Shaping a nanobody against a bacterial ferredoxin-type domain

The target was a 2Fe-2S ferredoxin-type domain-containing protein from Pseudomonadota, possibly represented here by a single domain.

Target sequence: MPPLNIVTFEHNGQTIAVEPGTRLIAAARQAGIFITSDCGGAGECGKCFVTIRDAEAPTPLDLRHVPPDRLVDGARLSCQYIVRRDCSVYIPPGKRRLNRFD

Starting nanobody sequence: QVQLVESGGGLVQAGGSLKVSCAASGRTSSTYLMAWFRQAPGKEREFVSGISHSGFAIYADSVKGRFTISRDNTKNTVSLQMDSLKPEDTAVYYCAAISRSGVYVNNYRNVAYWGQGTQVTVSS

The predicted pose of the binder on its target:
């Protein structure tokens, strides 16, 4: 049984236990945080990127859809980012959708 | 079955330091998140600090900078070093284990296993 990770959401200090292999957008949903996404997690719309401390290297979809200046700051597509270790994530207000879909 | 046993509580003067420890036994694995909660008389248990198996630590705002959580996975122990203690830190301190994913670490309702607690009293 793999160790649980801690994912911390910097905007509100919420912290959840996450099973390794969980997509970051799904971890956020488990914490009640609904990150903007138009493509249902396919990585094609480019709307779901968030800033991750010490982020893993960008994927080809990150390179295609995330602005280059944001990639340098650790922005990654949350729908494609797999949680493999403890991490802290900043989700700006404009990326957190209206939460009416709870 | 998991058993958690706290130790190291006691009486200390304000401004002093104390270290509490938690020994885990039974089916405790390195996969659990470990935490400290505390409960003052008449209050609900409140989150103090948590730590992943890899040593990633989180703290309640009220203790940041004063408390340090650590774990030793070879001894199955979790410790909380408490410095600059205040009378407001007086409480029973509980070791906690969180075994489920998808839950808030700092919500006591999500704790799977509790210790019996150790009293910490900070005098003026």
């Amino acid at each position: 049984m793999p160790p649980l990770n801690i994912v911390t959401f910097e905007h509100n200090g919420q912290t959840i236990a996450v099973e390794p292999g969980t997509r970051l957008i799904a971890a956020a949903r488990q914490a009640g945080i609904f990150i903007t996404s138009d493509c249902g997690g396919a990585g094609e719309c480019g709307k779901c990127f968030v800033t991750i401390r010490d982020a893993e290297a960008p994927t080809p979809l990150d390179l295609r859809h995330v602005p280059p200046d944001r990639l340098v700051d650790g922005a990654r597509l949350s729908c494609q980012y797999i949680v493999r270790r403890d991490c802290s994530v900043y989700i700006p207000p404009g990326k957190r959708r209206l939460n009416r879909f709870d | 079955q998991v058993q958690l046993v706290e130790s190291g509580g006691g009486l200390v003067q304000a401004g002093g330091s104390l270290k509490v420890s938690c020994a885990a036994s039974g089916r405790t694995s390195s996969t659990y998140l470990m935490a400290w909660f505390r409960q003052a008389p008449g209050k609900e248990r409140e989150f103090v600090s948590g730590i992943s198996h890899s040593g990633f630590a989180i703290y309640a705002d009220s203790v940041k900078g004063r408390f340090t959580i650590s774990r030793d996975n070879t001894k199955n122990t979790v410790s909380l070093q408490m410095d600059s203690l205040k009378p407001e830190d007086t409480a029973v301190y509980y070791c906690a284990a969180i075994s489920r994913s998808g839950v808030y670490v700092n919500n006591y309702r999500n704790v799977a296993y509790w210790g019996q607690g150790t009293q910490v009293t900070v005098s003026s």

The site took in the target's N-terminal loop and first strand (M1 to T8), the stretch from G13 to E19, the helix bearing Q30 and A31, and the region around D86. The nanobody's CDR1 lay near the N-terminus, CDR2 reached I6 and D86, and CDR3 ran alongside T15 to E19, forming backbone hydrogen bonds with that strand.

Residues are numbered sequentially along each chain, with no antibody numbering scheme. All structures and binding outcomes were computer predictions, and none was measured. Each candidate was made from, and compared with, the best design so far, called the working design.

Given G102M, the first candidate was expected to fall far short of the starting nanobody in binding. G102, in CDR3, had formed a backbone hydrogen bond with the target's A17. With methionine there, the complex could not be modelled reliably, so no new contacts were available to explain the result. The substitution was set aside.

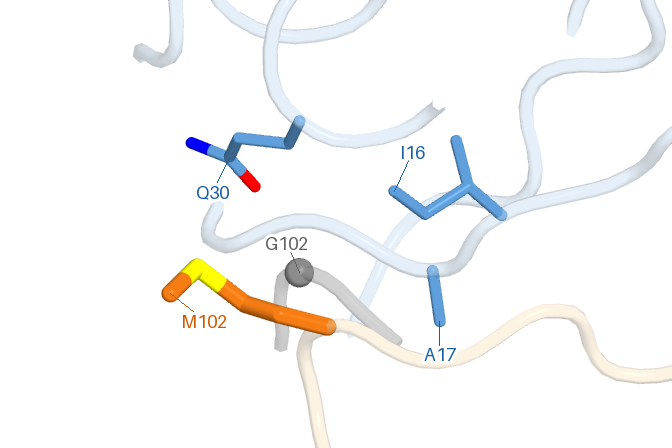
G102M beside target residues I16, A17 and Q30, with the old side chain gray, the new one orange and the target's residues blue. Throughout, dashed lines are the polar contacts of just the one model drawn; a bond that most other predictions lack is treated as absent in the text.

With S29M in CDR1, the predicted grip on the target loosened. Neither side chain made steady contact with the target. Elsewhere, the binder's S99 gained contact with the target's M1, but T31 lost its hold on target P3 and L4, and Y104 left target I16. The harm was probably indirect, through a shift in the loops, and S29 was retained.

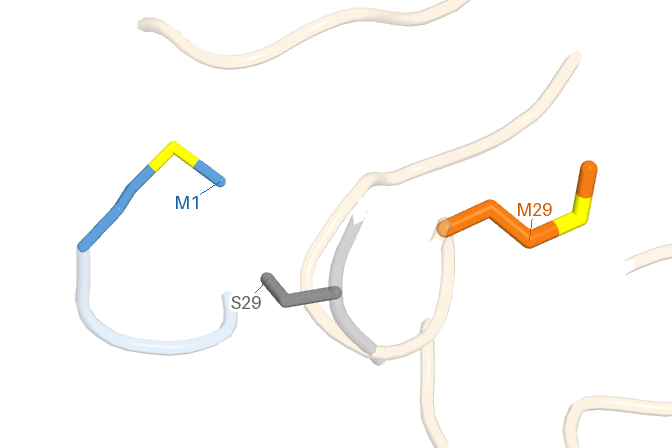
S29M near target residue M1.

I51V and R100V together were predicted to preserve affinity. Position 51, in CDR2, only grazed the target's I6 before and after, and position 100, in CDR3, stayed just as loosely associated with target L4 and A17. Neither side chain appeared to contribute much directly, and the working design stood.

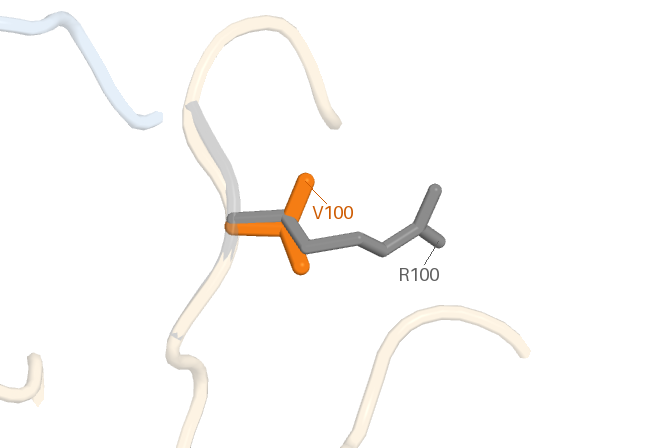
R100V, with no target residue close enough to be drawn.

When I58V and V105I were put into the binder, predicted affinity rose. In CDR2, the shorter V58 still rested against the target's T15. In CDR3, I105 kept valine's backbone hydrogen bond to T15 and its contacts with target T15, I16 and A17, while also reaching I6. The binder's F56 gained contact with target C87. Fuller hydrophobic packing by isoleucine was a plausible cause, although the two substitutions were not separated. Both entered the working design.

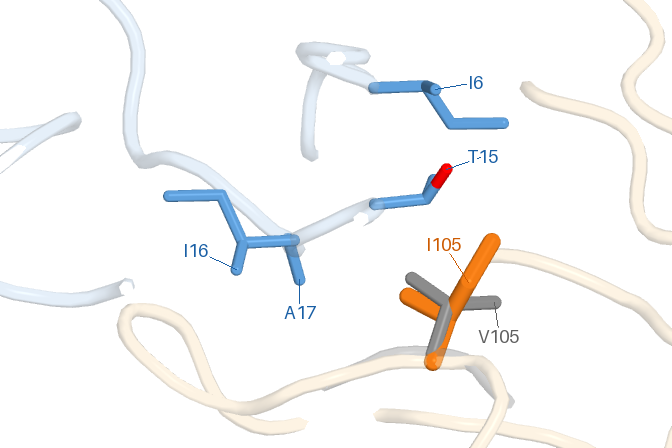
V105I among target residues I6, T15, I16 and A17.

Given L33I and G102M, the next candidate was expected to surpass the working design. I33, in CDR1, met the same nonpolar target residues as leucine had: L4, I6 and A17. M102 kept the backbone bond to A17, lay against the target's Q30 and hydrogen-bonded to it through the binder's backbone. The binder's T31 also reached target P2, and S101 bonded to the backbone of target E19. Since G102M alone had fared badly, its effect apparently depended on the surrounding sequence, whether I33, V58 or I105. Both substitutions were carried forward.

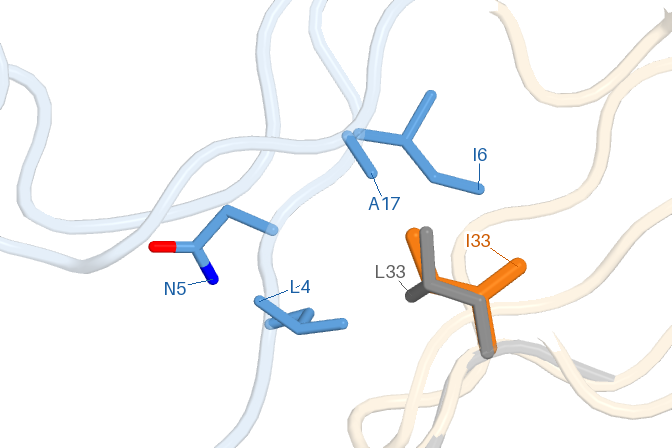
L33I beside target residues L4, N5, I6 and A17.

With T31I and F56S, the modelled grip loosened greatly, and no dependable arrangement of the complex emerged. The binder's T31 had lain against target P2 and P3 and made a backbone bond with L4, while F56 had covered target I6 and D86. Losing either the threonine hydroxyl or the aromatic surface could have been responsible. The pair was discarded.

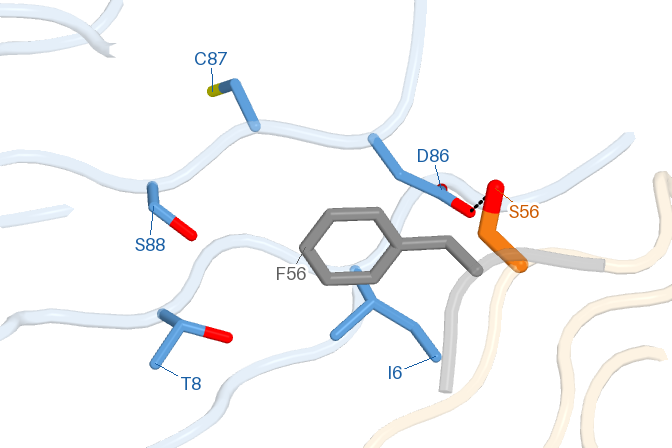
F56S near target residues I6, T8, D86, C87 and S88.

S99R and S101K, both in CDR3, were predicted to reduce affinity. Position 99 remained on the fringe of the target's M1 and L4. K101 formed a salt bridge with target E19 but gave up serine's contact with V18 and its hydrogen bond to the E19 backbone, although the binder's M102 now touched V18. An exposed charge pair may have been worth less than the close fit it replaced. Neither substitution was kept.

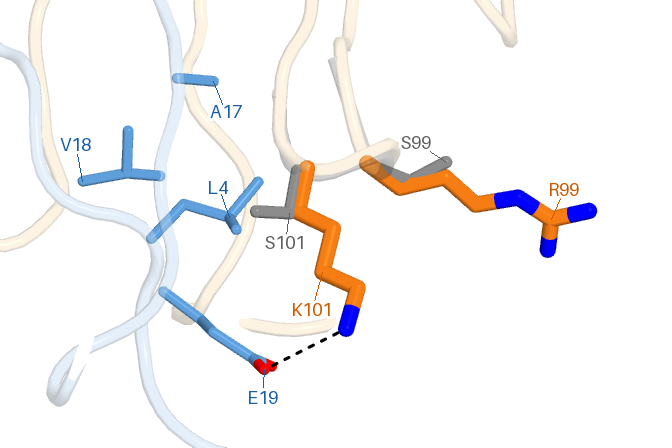
S99R and S101K near target residues L4, A17, V18 and E19.

When S52T and I98F were introduced, predicted affinity fell steeply, and the binder could not be placed with confidence. S52, in CDR2, had touched the target's I6 and hydrogen-bonded to D86, whereas I98, in CDR3, had only brushed target L4 and A17. Both replacements added bulk, so either might have crowded its surroundings. The working design was unchanged.

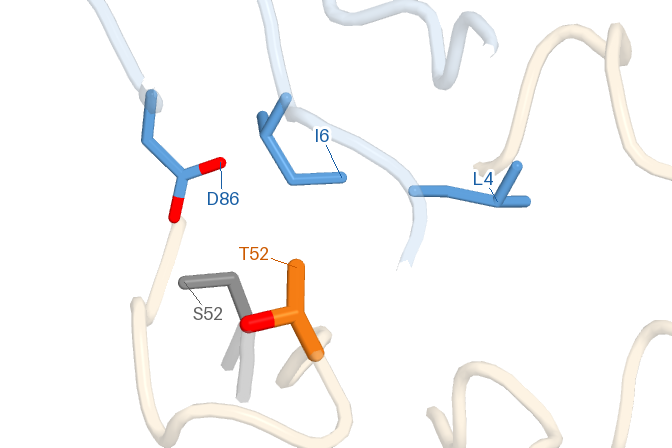
S52T beside target residues L4, I6 and D86.

Given I105E, the binder was expected to fall far below the working design, and it yielded no trustworthy complex. I105 had sat against the target's I6, T15, I16 and A17. Glutamate would bring a charge into this largely nonpolar patch, probably shedding water with no compensating partner. Isoleucine stayed.

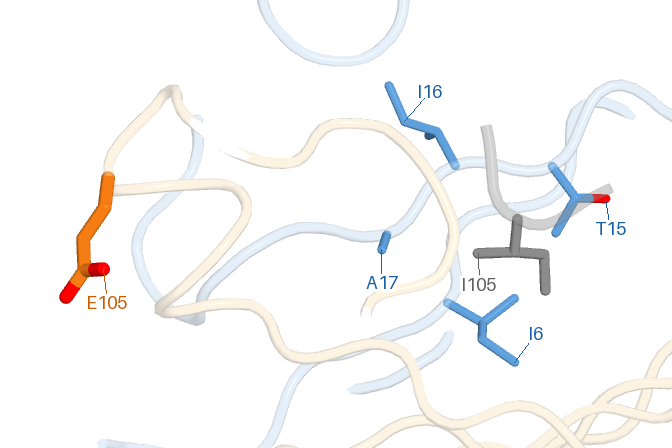
I105E laid onto the working design's pose, with target residues I6, T15, I16 and A17.

With S52T and F56P, the predicted grip weakened sharply, again without a reliable structure. Both original residues had contacted the target's I6 and D86. Proline restricts the backbone and could have distorted CDR2, but S52T had also been present in an earlier large loss, so the blame could not be assigned. Both were dropped.

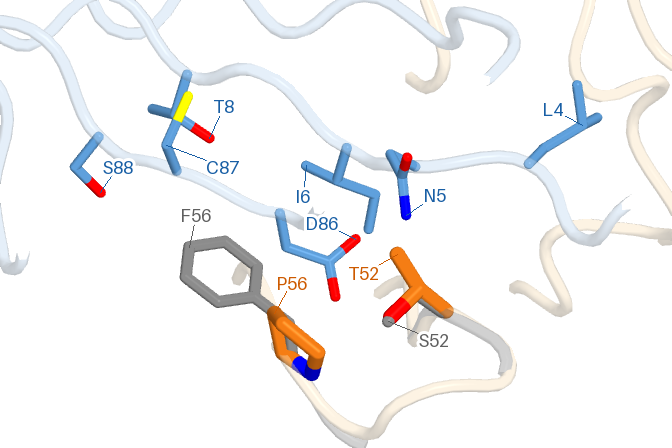
S52T and F56P laid onto the working design's pose, with target residues including I6, T8 and D86.

R100I, compared with the working design, was predicted to reduce affinity greatly. Arginine had hardly met the target's L4 and A17, whereas isoleucine settled against L4. The contacts did not explain the loss, particularly as the similar valine had been tolerated alongside I51V in an earlier background. R100 was retained.

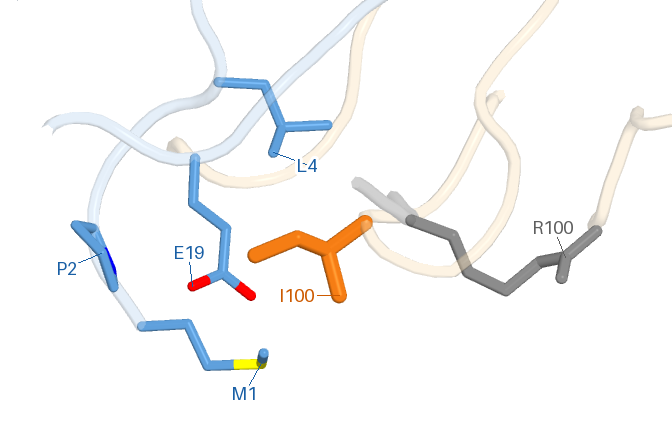
R100I near target residues M1, P2, L4 and E19.

When T31V and M102D were put into the binder, computed affinity dropped a long way. V31 lost threonine's contacts with target P2 and P3 and its backbone bond with L4. D102 only skimmed target A17 and Q30, without the hydrogen bonds seen with methionine, and the binder's S101 lost its bond to target E19. Both CDR1 and CDR3 had lost anchors, so either substitution might have accounted for the result. Neither was adopted.

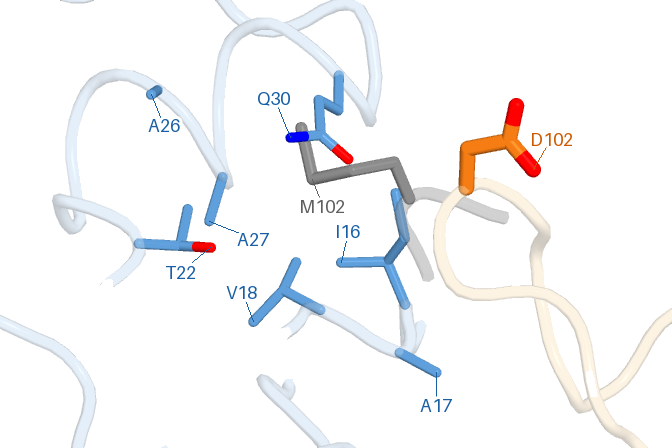
M102D near target residues including A17, V18, A26, A27 and Q30.

Given H53S and V58I, both in CDR2, the candidate was expected to roughly equal the working design. S53 kept histidine's contact with the target's P3 and added hydrogen bonding to the L4 backbone, while I58 touched I6 as well as T15. However, the binder's F56 left I6, and S101 lost its bond to target E19. Gains and losses seemed to cancel, and the working design stood.

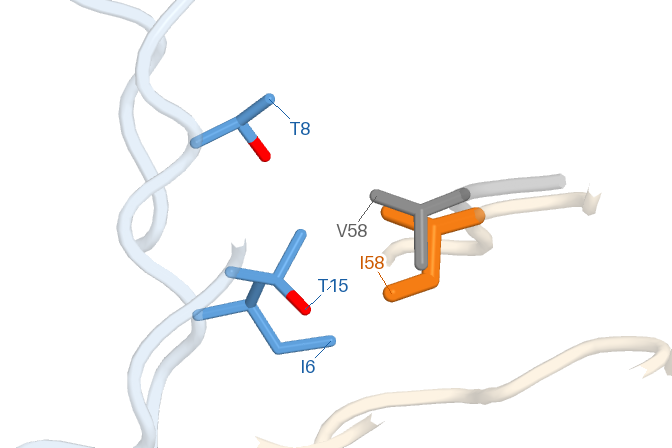
V58I beside target residues I6, T8 and T15.

With S101R, the predicted grip slackened. Like lysine before it, arginine formed a salt bridge with the target's E19 at the expense of the V18 contact and the bond to the E19 backbone, and the binder's M102 again touched V18. Because this substitution was made alone, it strengthened the inference that a small serine suited the position better than a long cation. Serine remained.

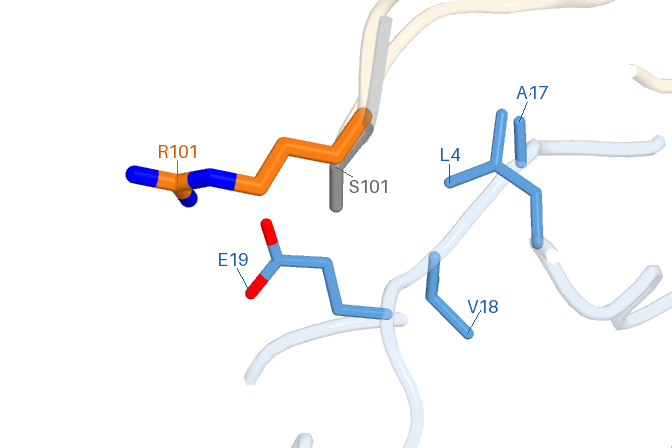
S101R near target residues L4, A17, V18 and E19.

V58S was predicted to lower affinity greatly. Serine replaced valine's packing against the target's T15 with a hydrogen bond to it. Farther away, the binder's T31 lost its P2 contact and L4 backbone bond, and I33 lost contact with target A17. Since both valine and isoleucine had served at position 58, nonpolar bulk there probably helped seat the whole binder. Valine was kept.

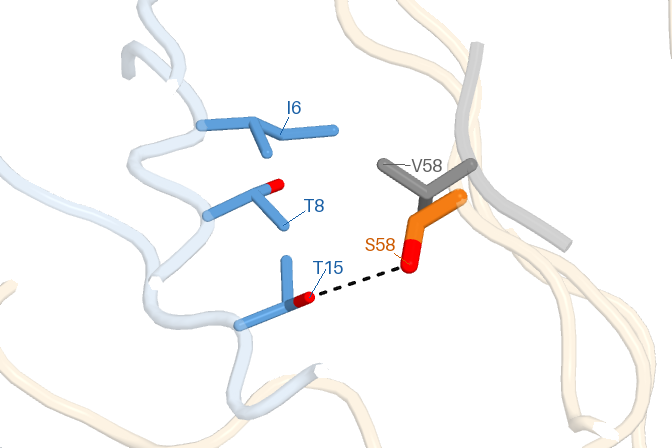
V58S beside target residues I6, T8 and T15.

When V103M and I105T were introduced into CDR3, predicted affinity fell heavily, leaving no credible model of the complex. V103 had made a backbone bond with the target's A17, and I105 another with T15. Both original residues are beta-branched and favor an extended backbone. Methionine lacks that branching, while threonine keeps it but brings polarity to the nonpolar patch, so either could have unsettled the pairing. The candidate was set aside.

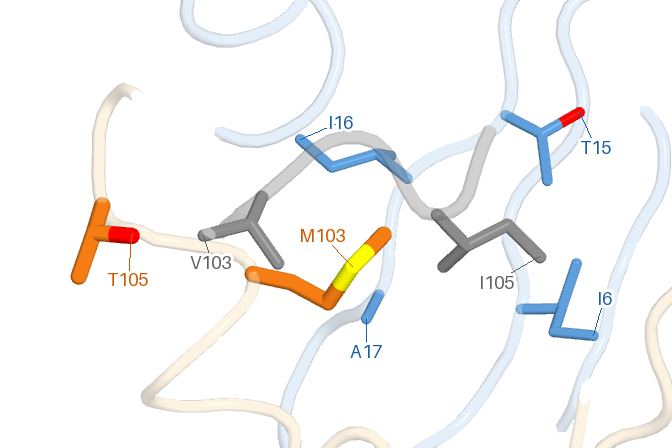
V103M and I105T laid onto the working design's pose, with target residues I6, T15, I16 and A17.

Given G50N and S101H, the binder was expected to trail the working design by a wide margin, and its position on the target was left uncertain. G50, in CDR2, had made no steady target contact, so asparagine might have disturbed the nanobody itself. Histidine was another large replacement for the serine beside target V18 and E19. The effects could not be separated, and neither change was kept.

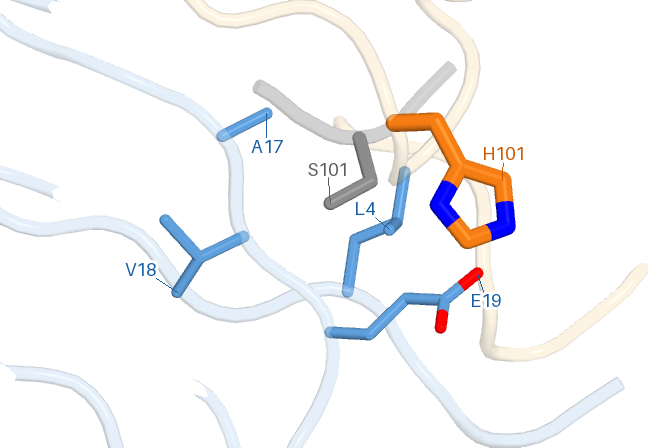
S101H laid onto the working design's pose, with target residues L4, A17, V18 and E19.

With F56K, the predicted grip neither tightened nor loosened appreciably. Lysine kept the contact with the target's D86, though without a salt bridge, and lost the one with I6. Meanwhile the binder's M102 gained contacts with A26 and A27 in the target helix. An aromatic ring therefore seemed dispensable at position 56, but with no clear gain, phenylalanine stayed.

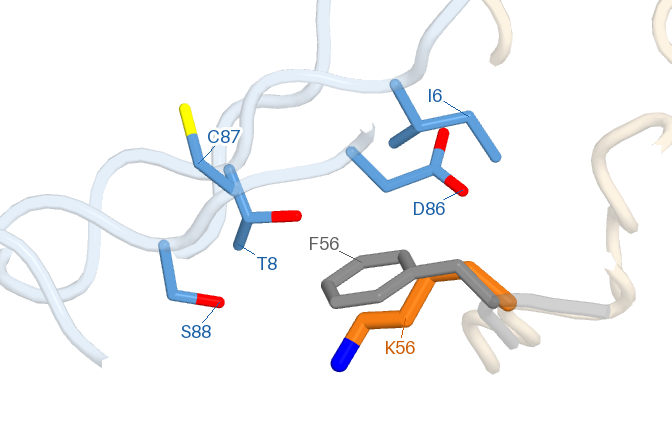
F56K near target residues I6, T8, D86, C87 and S88.

Y104L, compared with the working design, was predicted to enhance affinity. This CDR3 tyrosine had touched the target's Q14 and A31 and hydrogen-bonded to Q14 and the A31 backbone. Leucine gave up those bonds and nestled against I16 and A31. The binder's F56 and V58 reached target T8, and N106 bonded to the backbone of target G13, although S101 lost its bond to E19. A smaller, nonpolar side chain apparently let the surfaces settle together more favorably, and it was carried forward.

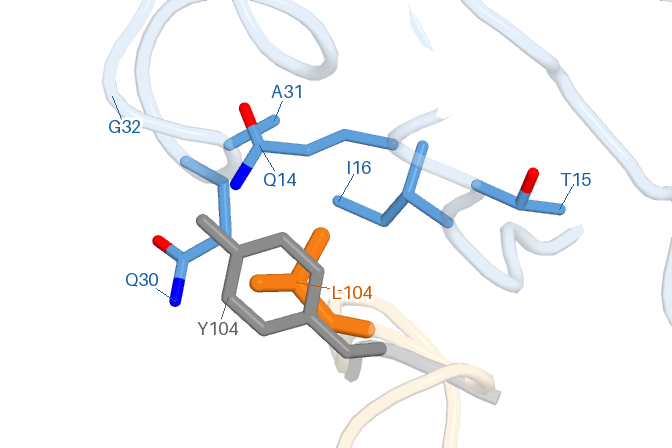
Y104L among target residues including Q14, I16, Q30 and A31.

That candidate was the best overall. It carried L33I, I58V, G102M, Y104L and V105I, had a confidently modelled interface, and was predicted to bind far better than the starting nanobody.

Final nanobody sequence: QVQLVESGGGLVQAGGSLKVSCAASGRTSSTYIMAWFRQAPGKEREFVSGISHSGFAVYADSVKGRFTISRDNTKNTVSLQMDSLKPEDTAVYYCAAISRSMVLINNYRNVAYWGQGTQVTVSS

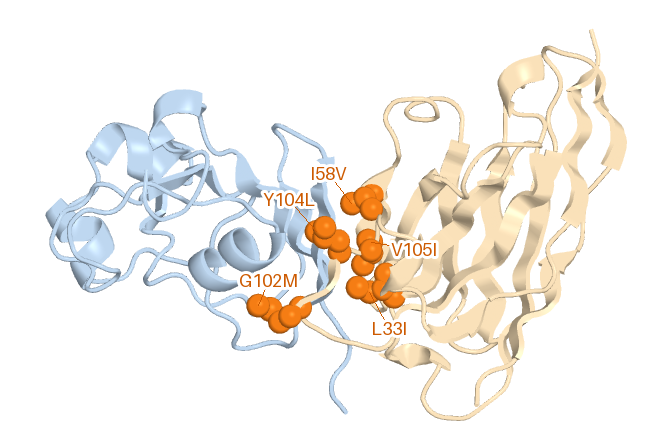
The whole final complex, with the target pale blue, the binder pale orange and the side chains that differ from the start shown as orange spheres.

Taken together, the predictions favored a CDR3 whose backbone paired with the target strand, through positions 102 and 103 at A17 and position 105 at T15, supported by nonpolar side chains. These were isoleucine at 105 against target I6, T15 and A17, leucine at 104 against I16 and A31, and methionine at 102 against Q30, the last only in a suitable background. Branched hydrophobic residues also suited position 33, facing target L4, I6 and A17, and position 58, facing T8 and T15.

Around this core, the predictions favored keeping small polar residues: T31 at the target's N-terminal loop, S52 beside D86, and S101 beside V18 and E19, although the evidence for T31 and S52 came only from paired substitutions. Positions 53 and 56 allowed some variation. The changes to avoid were a charge at 105, serine at 58, long cations at 101, isoleucine at 100 and methionine at 29. On this target, a new hydrogen bond or salt bridge was not by itself a sign of better predicted binding when it displaced close packing.